The binder covered a largely helical surface of a toxin from Eubacteriales, where a hydrophobic patch is bordered by charged side chains. All structures, and every verdict on whether binding rose, fell or held steady, were computed rather than measured.

Target sequence: MCLTRPLSRKRIRWLANNLRKAFNLQDEIYLPIVLILEDLAREGCFNLELVPISKMPQAFGEYIPSEKILRIREDIYLDAADGDGFARSTCAHELGHFIMGHGEEPIKFSRHANSTAIIKPYEDSEWQANAFAGELLVPKHLVDGLKPREVSEKCDVTRAMAKYQLYVYKREKF

Starting binder: DEVKEFIGDLIEEAEEMLEELEEEDDDDDDDDRKELISKIKDKLEEIIKIADNDDGDDPSAIKKIIVLFIEIMQLYFQAQRQ

Structure prediction before any mutation:
Amino acid sequence: MCLTRPLSRKRIRWLANNLRKAFNLQDEIYLPIVLILEDLAREGCFNLELVPISKMPQAFGEYIPSEKILRIREDIYLDAADGDGFARSTCAHELGHFIMGHGEEPIKFSRHANSTAIIKPYEDSEWQANAFAGELLVPKHLVDGLKPREVSEKCDVTRAMAKYQLYVYKREKF
Amino acid sequence: DEVKEFIGDLIEEAEEMLEELEEEDDDDDDDDRKELISKIKDKLEEIIKIADNDDGDDPSAIKKIIVLFIEIMQLYFQAQRQ
């Protein structure tokens, strides 16, 4: 959990929707997250690094802005390419760090030293990255009226993420 | 054609982002905000130049436009930090 500038879910949705717009995907319920990562890496936005479990045993991915590295554990990357919902969420989460400009530090566990302060969700970079992944993979305007199972199947996300995103969208009155 | 319409939509969206930032500018002494706006203008000009080139429909040119648009989006997002 790293302190960052406050972001509401509304602004994170704007970012996710505009990323989709950049790839001409605003009307496509399925997001090809691995192809997007590869396109952005090819164009020099970041270096996409795939690493074995032995090199990153405590994390599925990380974003290191000072070195322009978006790092994904190799098994997660392959699972995401095969349509696994958790793996796809992990890829979208790390992309969220890049899009939102999170962290001058590569790994945030170093901020733990004075962690007695409560960090509100909208100031937490990990919450923001999770929110971005949900908004990107489960676009609000395309999932209206769908059940969690239908969202999970059409978006290739976990049932848990599908349920959570639909819950968020349903309770969003103001 | 479809590619030109898509690129036109991105340019229009970027122009709207820029217009919103310039309309909300109530402090001419905010150098950081002015720098972000200037960077957005430079990147939008570059998109337009690529789009006007004879090779603007080339897949490589389209990818450069996409990246420039994402960079504009990131700069706009930074400028909206109020």

The binder's third helix laid I66, I70, M73 and F77 across target L15, L19, A22, F23 and M100. Its first helix reached target W14, K21, A22 and N24. This binder was the initial working design, and each variant was built on and compared with the working design of the time.

The edits K63R and Q74S were predicted to reduce affinity sharply. Binder K63 had formed a salt bridge with target D39, whereas arginine paired with E43 and approached the like charge of R42. The short serine hydrogen-bonded to the backbone of target I99 instead of F98, and binder M73 lost target W14 and I99. Neither edit was kept.

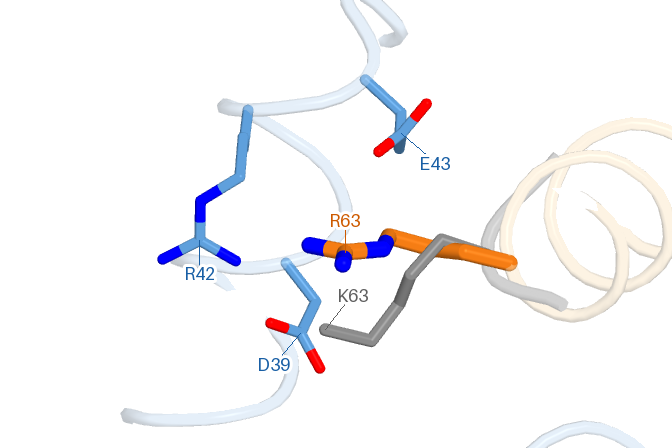
K63R near target D39, R42 and E43, with the old side chain gray, the new one orange and target residues blue. The close-ups each come from a single predicted structure, whose polar contacts are dashed; the text follows the consensus of the predictions, so the two can differ.

Introduced together, K63Y and F69N were a large setback for modelled binding and were dropped. No reliable pose emerged. Tyrosine removed the charge that had paired with target D39, and asparagine removed the ring resting on target A22; either loss could have contributed.

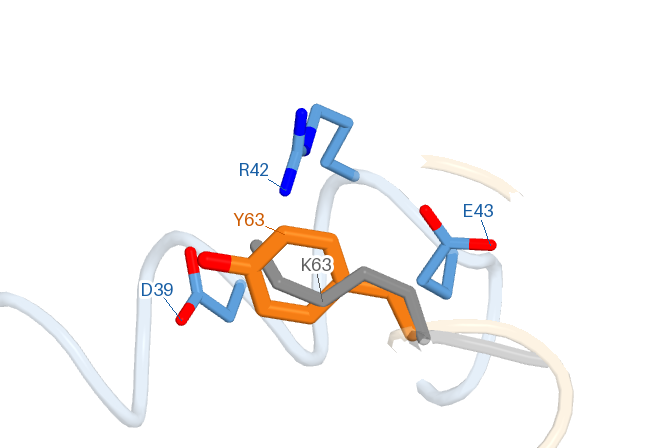
K63Y beside target D39, R42 and E43.

The L10V/V67I variant was expected to bind much less strongly and was discarded. Binder L10 had touched target K21, and V67 had sat against target E43 and C45. The variant could not be placed with confidence, leaving the cost of these conservative edits unexplained.

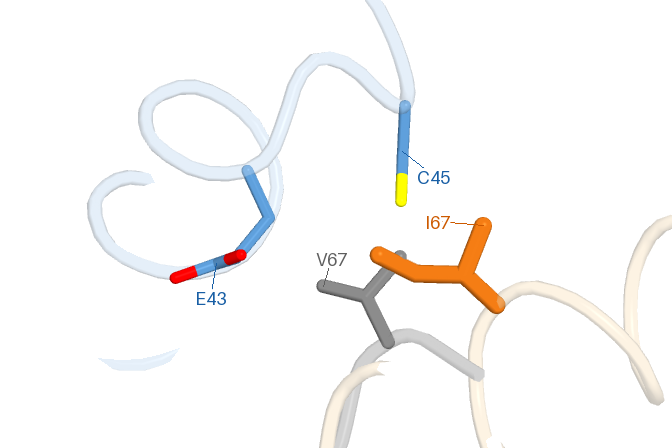
V67I beside target E43 and C45.

For F69Y with F77W, the prediction was enhanced affinity. Binder Y69 retained the contact with target A22, and its hydroxyl allowed a hydrogen bond to N18. Binder W77 gave up a backbone hydrogen bond to target R5 but kept L7, L15 and M100 while extending to R11 and I12. The new polar bond, the broader ring or both may have helped. Both edits entered the working design.

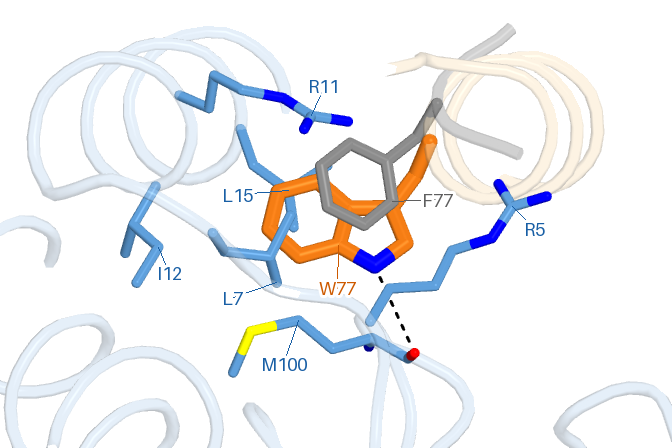
F77W among target R5, L7, R11, I12, L15 and M100.

In this background, Y69H and Q82I greatly impaired predicted binding and were rejected. Histidine still hydrogen-bonded to target N18, but both it and binder I70 lost contact with A22. At the binder's end, isoleucine gave up glutamine's contact with target R11. New hydrogen bonds elsewhere apparently did not offset the lost packing.

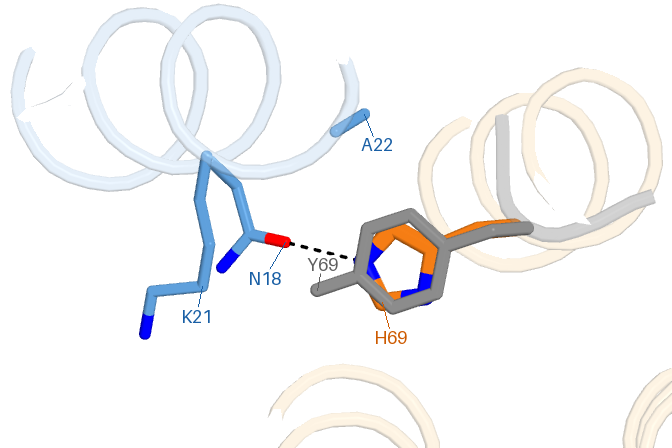
Y69H beside target N18, K21 and A22.

The K63H/W77I variant was predicted to bind about as strongly as the working design, which stayed unchanged. Histidine added a hydrogen bond to target E43, which lysine had merely leaned on. Isoleucine retained only target L15 from tryptophan's contacts, while binder M73 gained target W14. The gains may have balanced the losses.

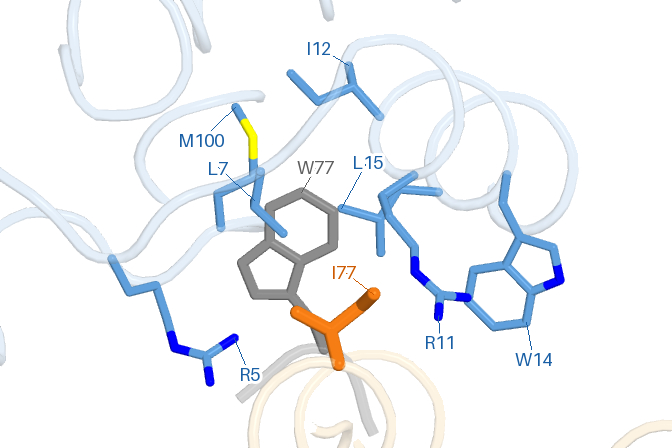
W77I among target L7, R11, I12, L15 and M100.

Q74E with W77Y was computed to be strongly affinity-reducing and was not retained. The model gave no dependable pose. Binder Q74 had donated a hydrogen bond to the backbone of target F98, which charged glutamate cannot do, although replacing tryptophan against target L15 and M100 may also have mattered.

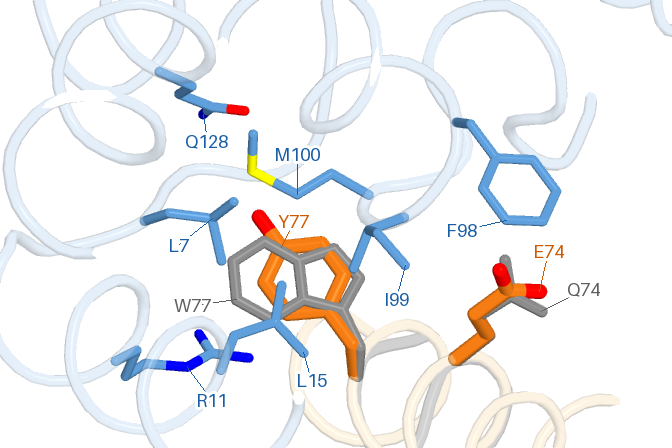
W77Y and Q74E laid onto the earlier design's pose, near target L15, F98, I99 and M100.

Adding E13Y and Q82E set modelled binding far back, and both were discarded. Binder E13 lost its salt bridge with target K21, Q82 lost its contact with target R11, and neither replacement found a stable partner. The pose shifted, separating binder L10 from target K21 and binder I66 from target F23. The salt bridge may have helped to position the first helix.

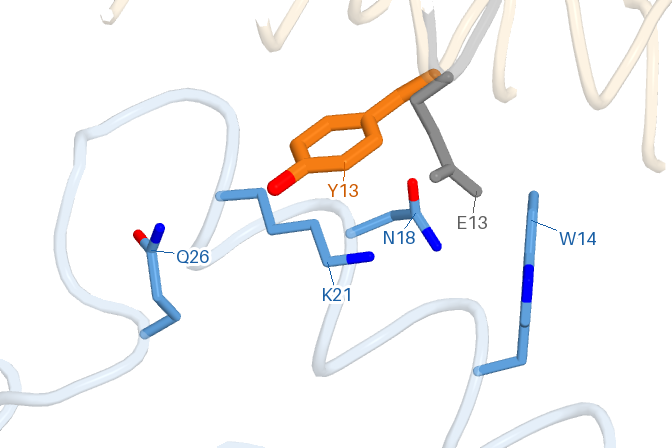
E13Y near target W14, N18, K21 and Q26.

The Y76M/W77F variant was expected to bind about equally well and was not adopted. Methionine took over tyrosine's contact with target W14. Phenylalanine lost target I12 but still covered L7, L15 and M100 and made a backbone hydrogen bond to R11. Similar hydrophobic coverage plausibly explained the similar result.

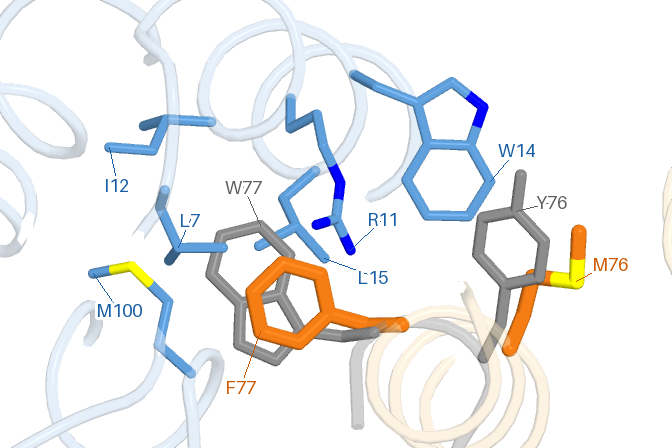
W77F and Y76M near target L7, R11, W14, L15 and M100.

The prediction for I66Y with I70Y was a steep loss of affinity, and the isoleucines stayed. Both had nestled against target A22 and F23, with I70 also meeting L19. No trustworthy pose was found, perhaps because this hydrophobic patch left too little room for bulky rings with polar tips.

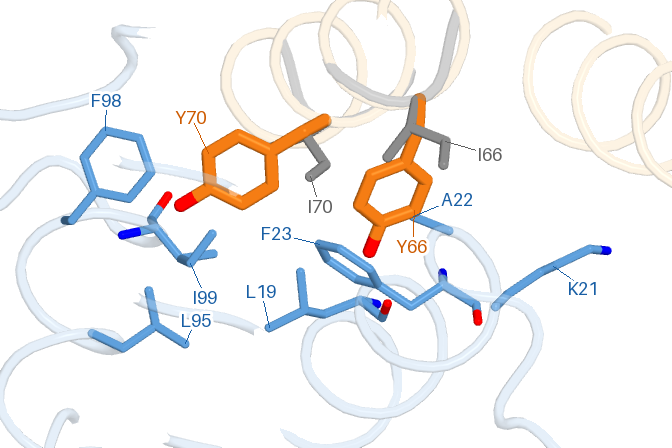
I70Y and I66Y laid onto the earlier design's pose, near target L19, A22 and F23.

Together, L10A and W77I were a major setback for predicted binding and were dropped. Alanine no longer reached target K21, and isoleucine exchanged target R11, I12 and M100 for W14. Binder Y69 and I70 also lost target A22. Because W77I had been tolerated alongside K63H, shortening L10 was a plausible cause, though it was not tested alone.

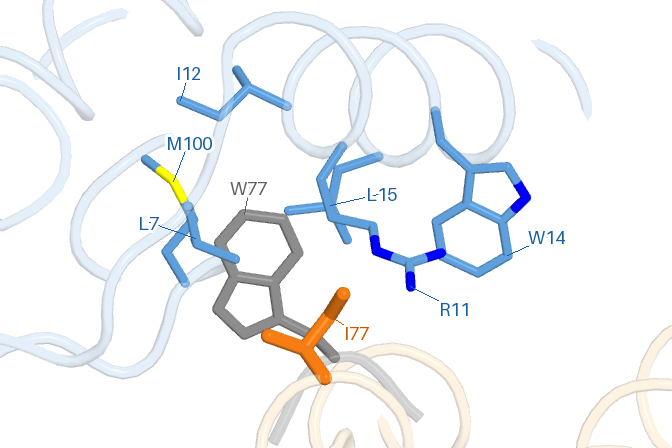
W77I among target L7, R11, I12, W14, L15 and M100.

The F6H/R81Q variant was predicted to bind more strongly. Binder F6 had rested on target A22 and N24. Histidine kept N24 and hydrogen-bonded to the backbone of K21 and A22, at a helix end where carbonyl groups often lack partners. Binder residue 81 only grazed the target, at R11 before and Q128 after. The contacts therefore pointed to H6, without isolating it. Both edits joined the working design.

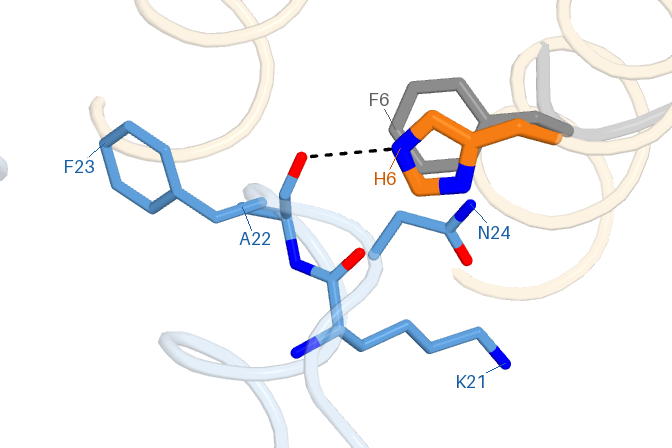
F6H beside target K21, A22, F23 and N24.

D32I with K63R was computed to be roughly affinity-neutral and was not carried forward. Residue 32, on the binder's second helix, had no lasting target contact in either form. Arginine again traded the salt bridge with target D39 for one with E43, near R42. Its tolerance here suggested that Q74S drove the earlier loss, although the backgrounds differed.

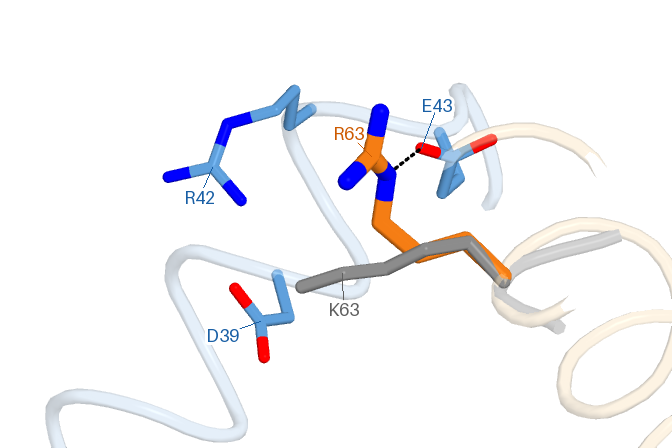
K63R beside target D39, R42 and E43.

Introducing L36Y and I70V made little difference to modelled binding, and neither was kept. Tyrosine brushed target P106 and I107, where leucine had made no steady contact. Valine replaced firm packing against target L19, A22 and F23 with glancing contacts. New contacts from binder D32 to target K108 and binder Q74 to target F98 may have compensated.

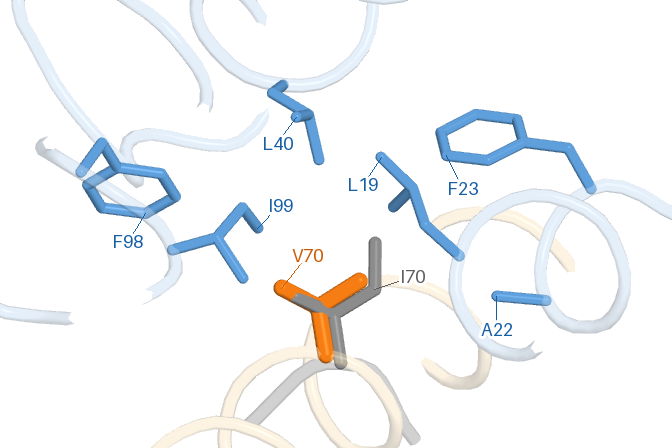
I70V among target L19, A22, F23, L40, F98 and I99.

The I70K/Y76V variant was expected to bind far more weakly and was rejected. It yielded no reliable pose. Lysine would have brought a charge into the hydrophobic patch around target L19 and F23, probably a costly burial, while valine removed the ring that had met target W14.

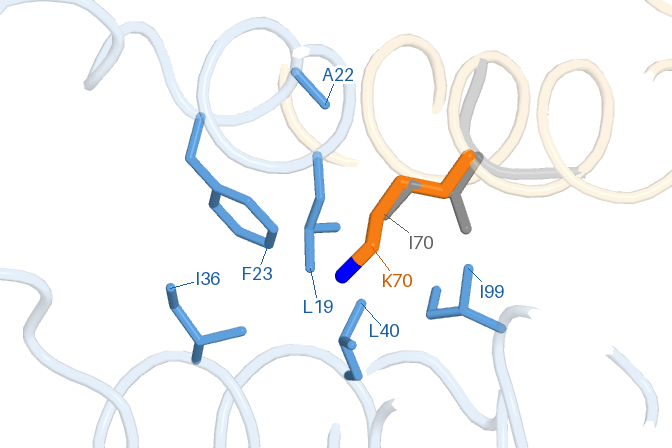
I70K laid onto the earlier design's pose, near target L19, A22, F23 and L40.

For V67A with I70V, predicted affinity was about unchanged, and the working design stood. Alanine kept target E43 but lost C45, and valine met target L40 instead of L19, A22 and F23. Binder L10 gained target A22, suggesting that the interface could adjust around smaller nonpolar side chains.

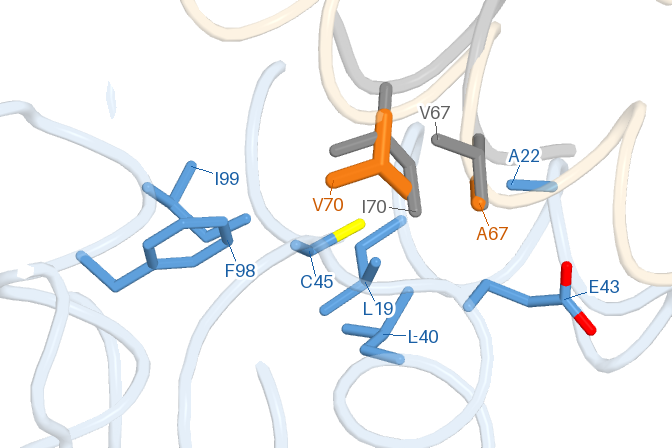
I70V and V67A near target L19, A22, L40, E43 and C45.

The best design overall carried F6H, F69Y, F77W and R81Q. It was predicted to bind far better than the starting binder, with a confidently modelled interface.

Final binder: DEVKEHIGDLIEEAEEMLEELEEEDDDDDDDDRKELISKIKDKLEEIIKIADNDDGDDPSAIKKIIVLYIEIMQLYWQAQQQ

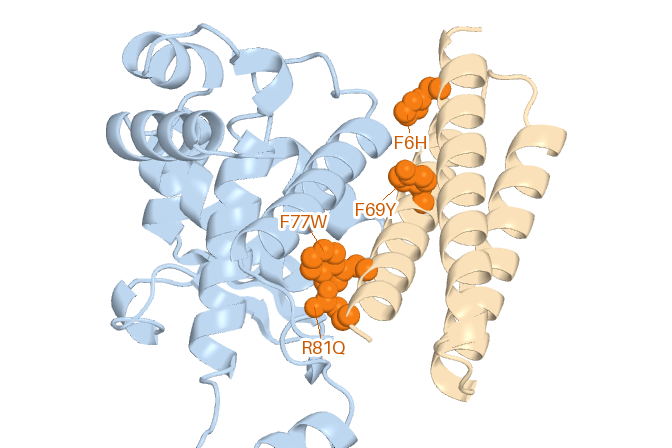
The final complex, with the target pale blue, the binder pale orange and side chains that differ from the start as orange spheres.

The predictions favored a hydrophobic third helix, with binder I66, I70 and M73 covering target L15, L19, A22 and F23, and Y76 or methionine against target W14. Tryptophan at binder position 77 spread broadly around target L15 and M100, though phenylalanine and isoleucine were tolerated in some pairings. Around this core, the models favored matched polar groups: binder H6 and Q74 bonding to target backbone, Y69 reaching target N18 while covering A22, and E13 pairing with target K21. Binder position 63 accepted lysine, arginine or histidine near the target's acidic D39 and E43. Because edits came in pairs, the features to avoid remained inferences: bulky rings at binder positions 66 and 70, charge at 70, smaller residues at 10 or 69, and loss of the E13 salt bridge or the Q74 amide.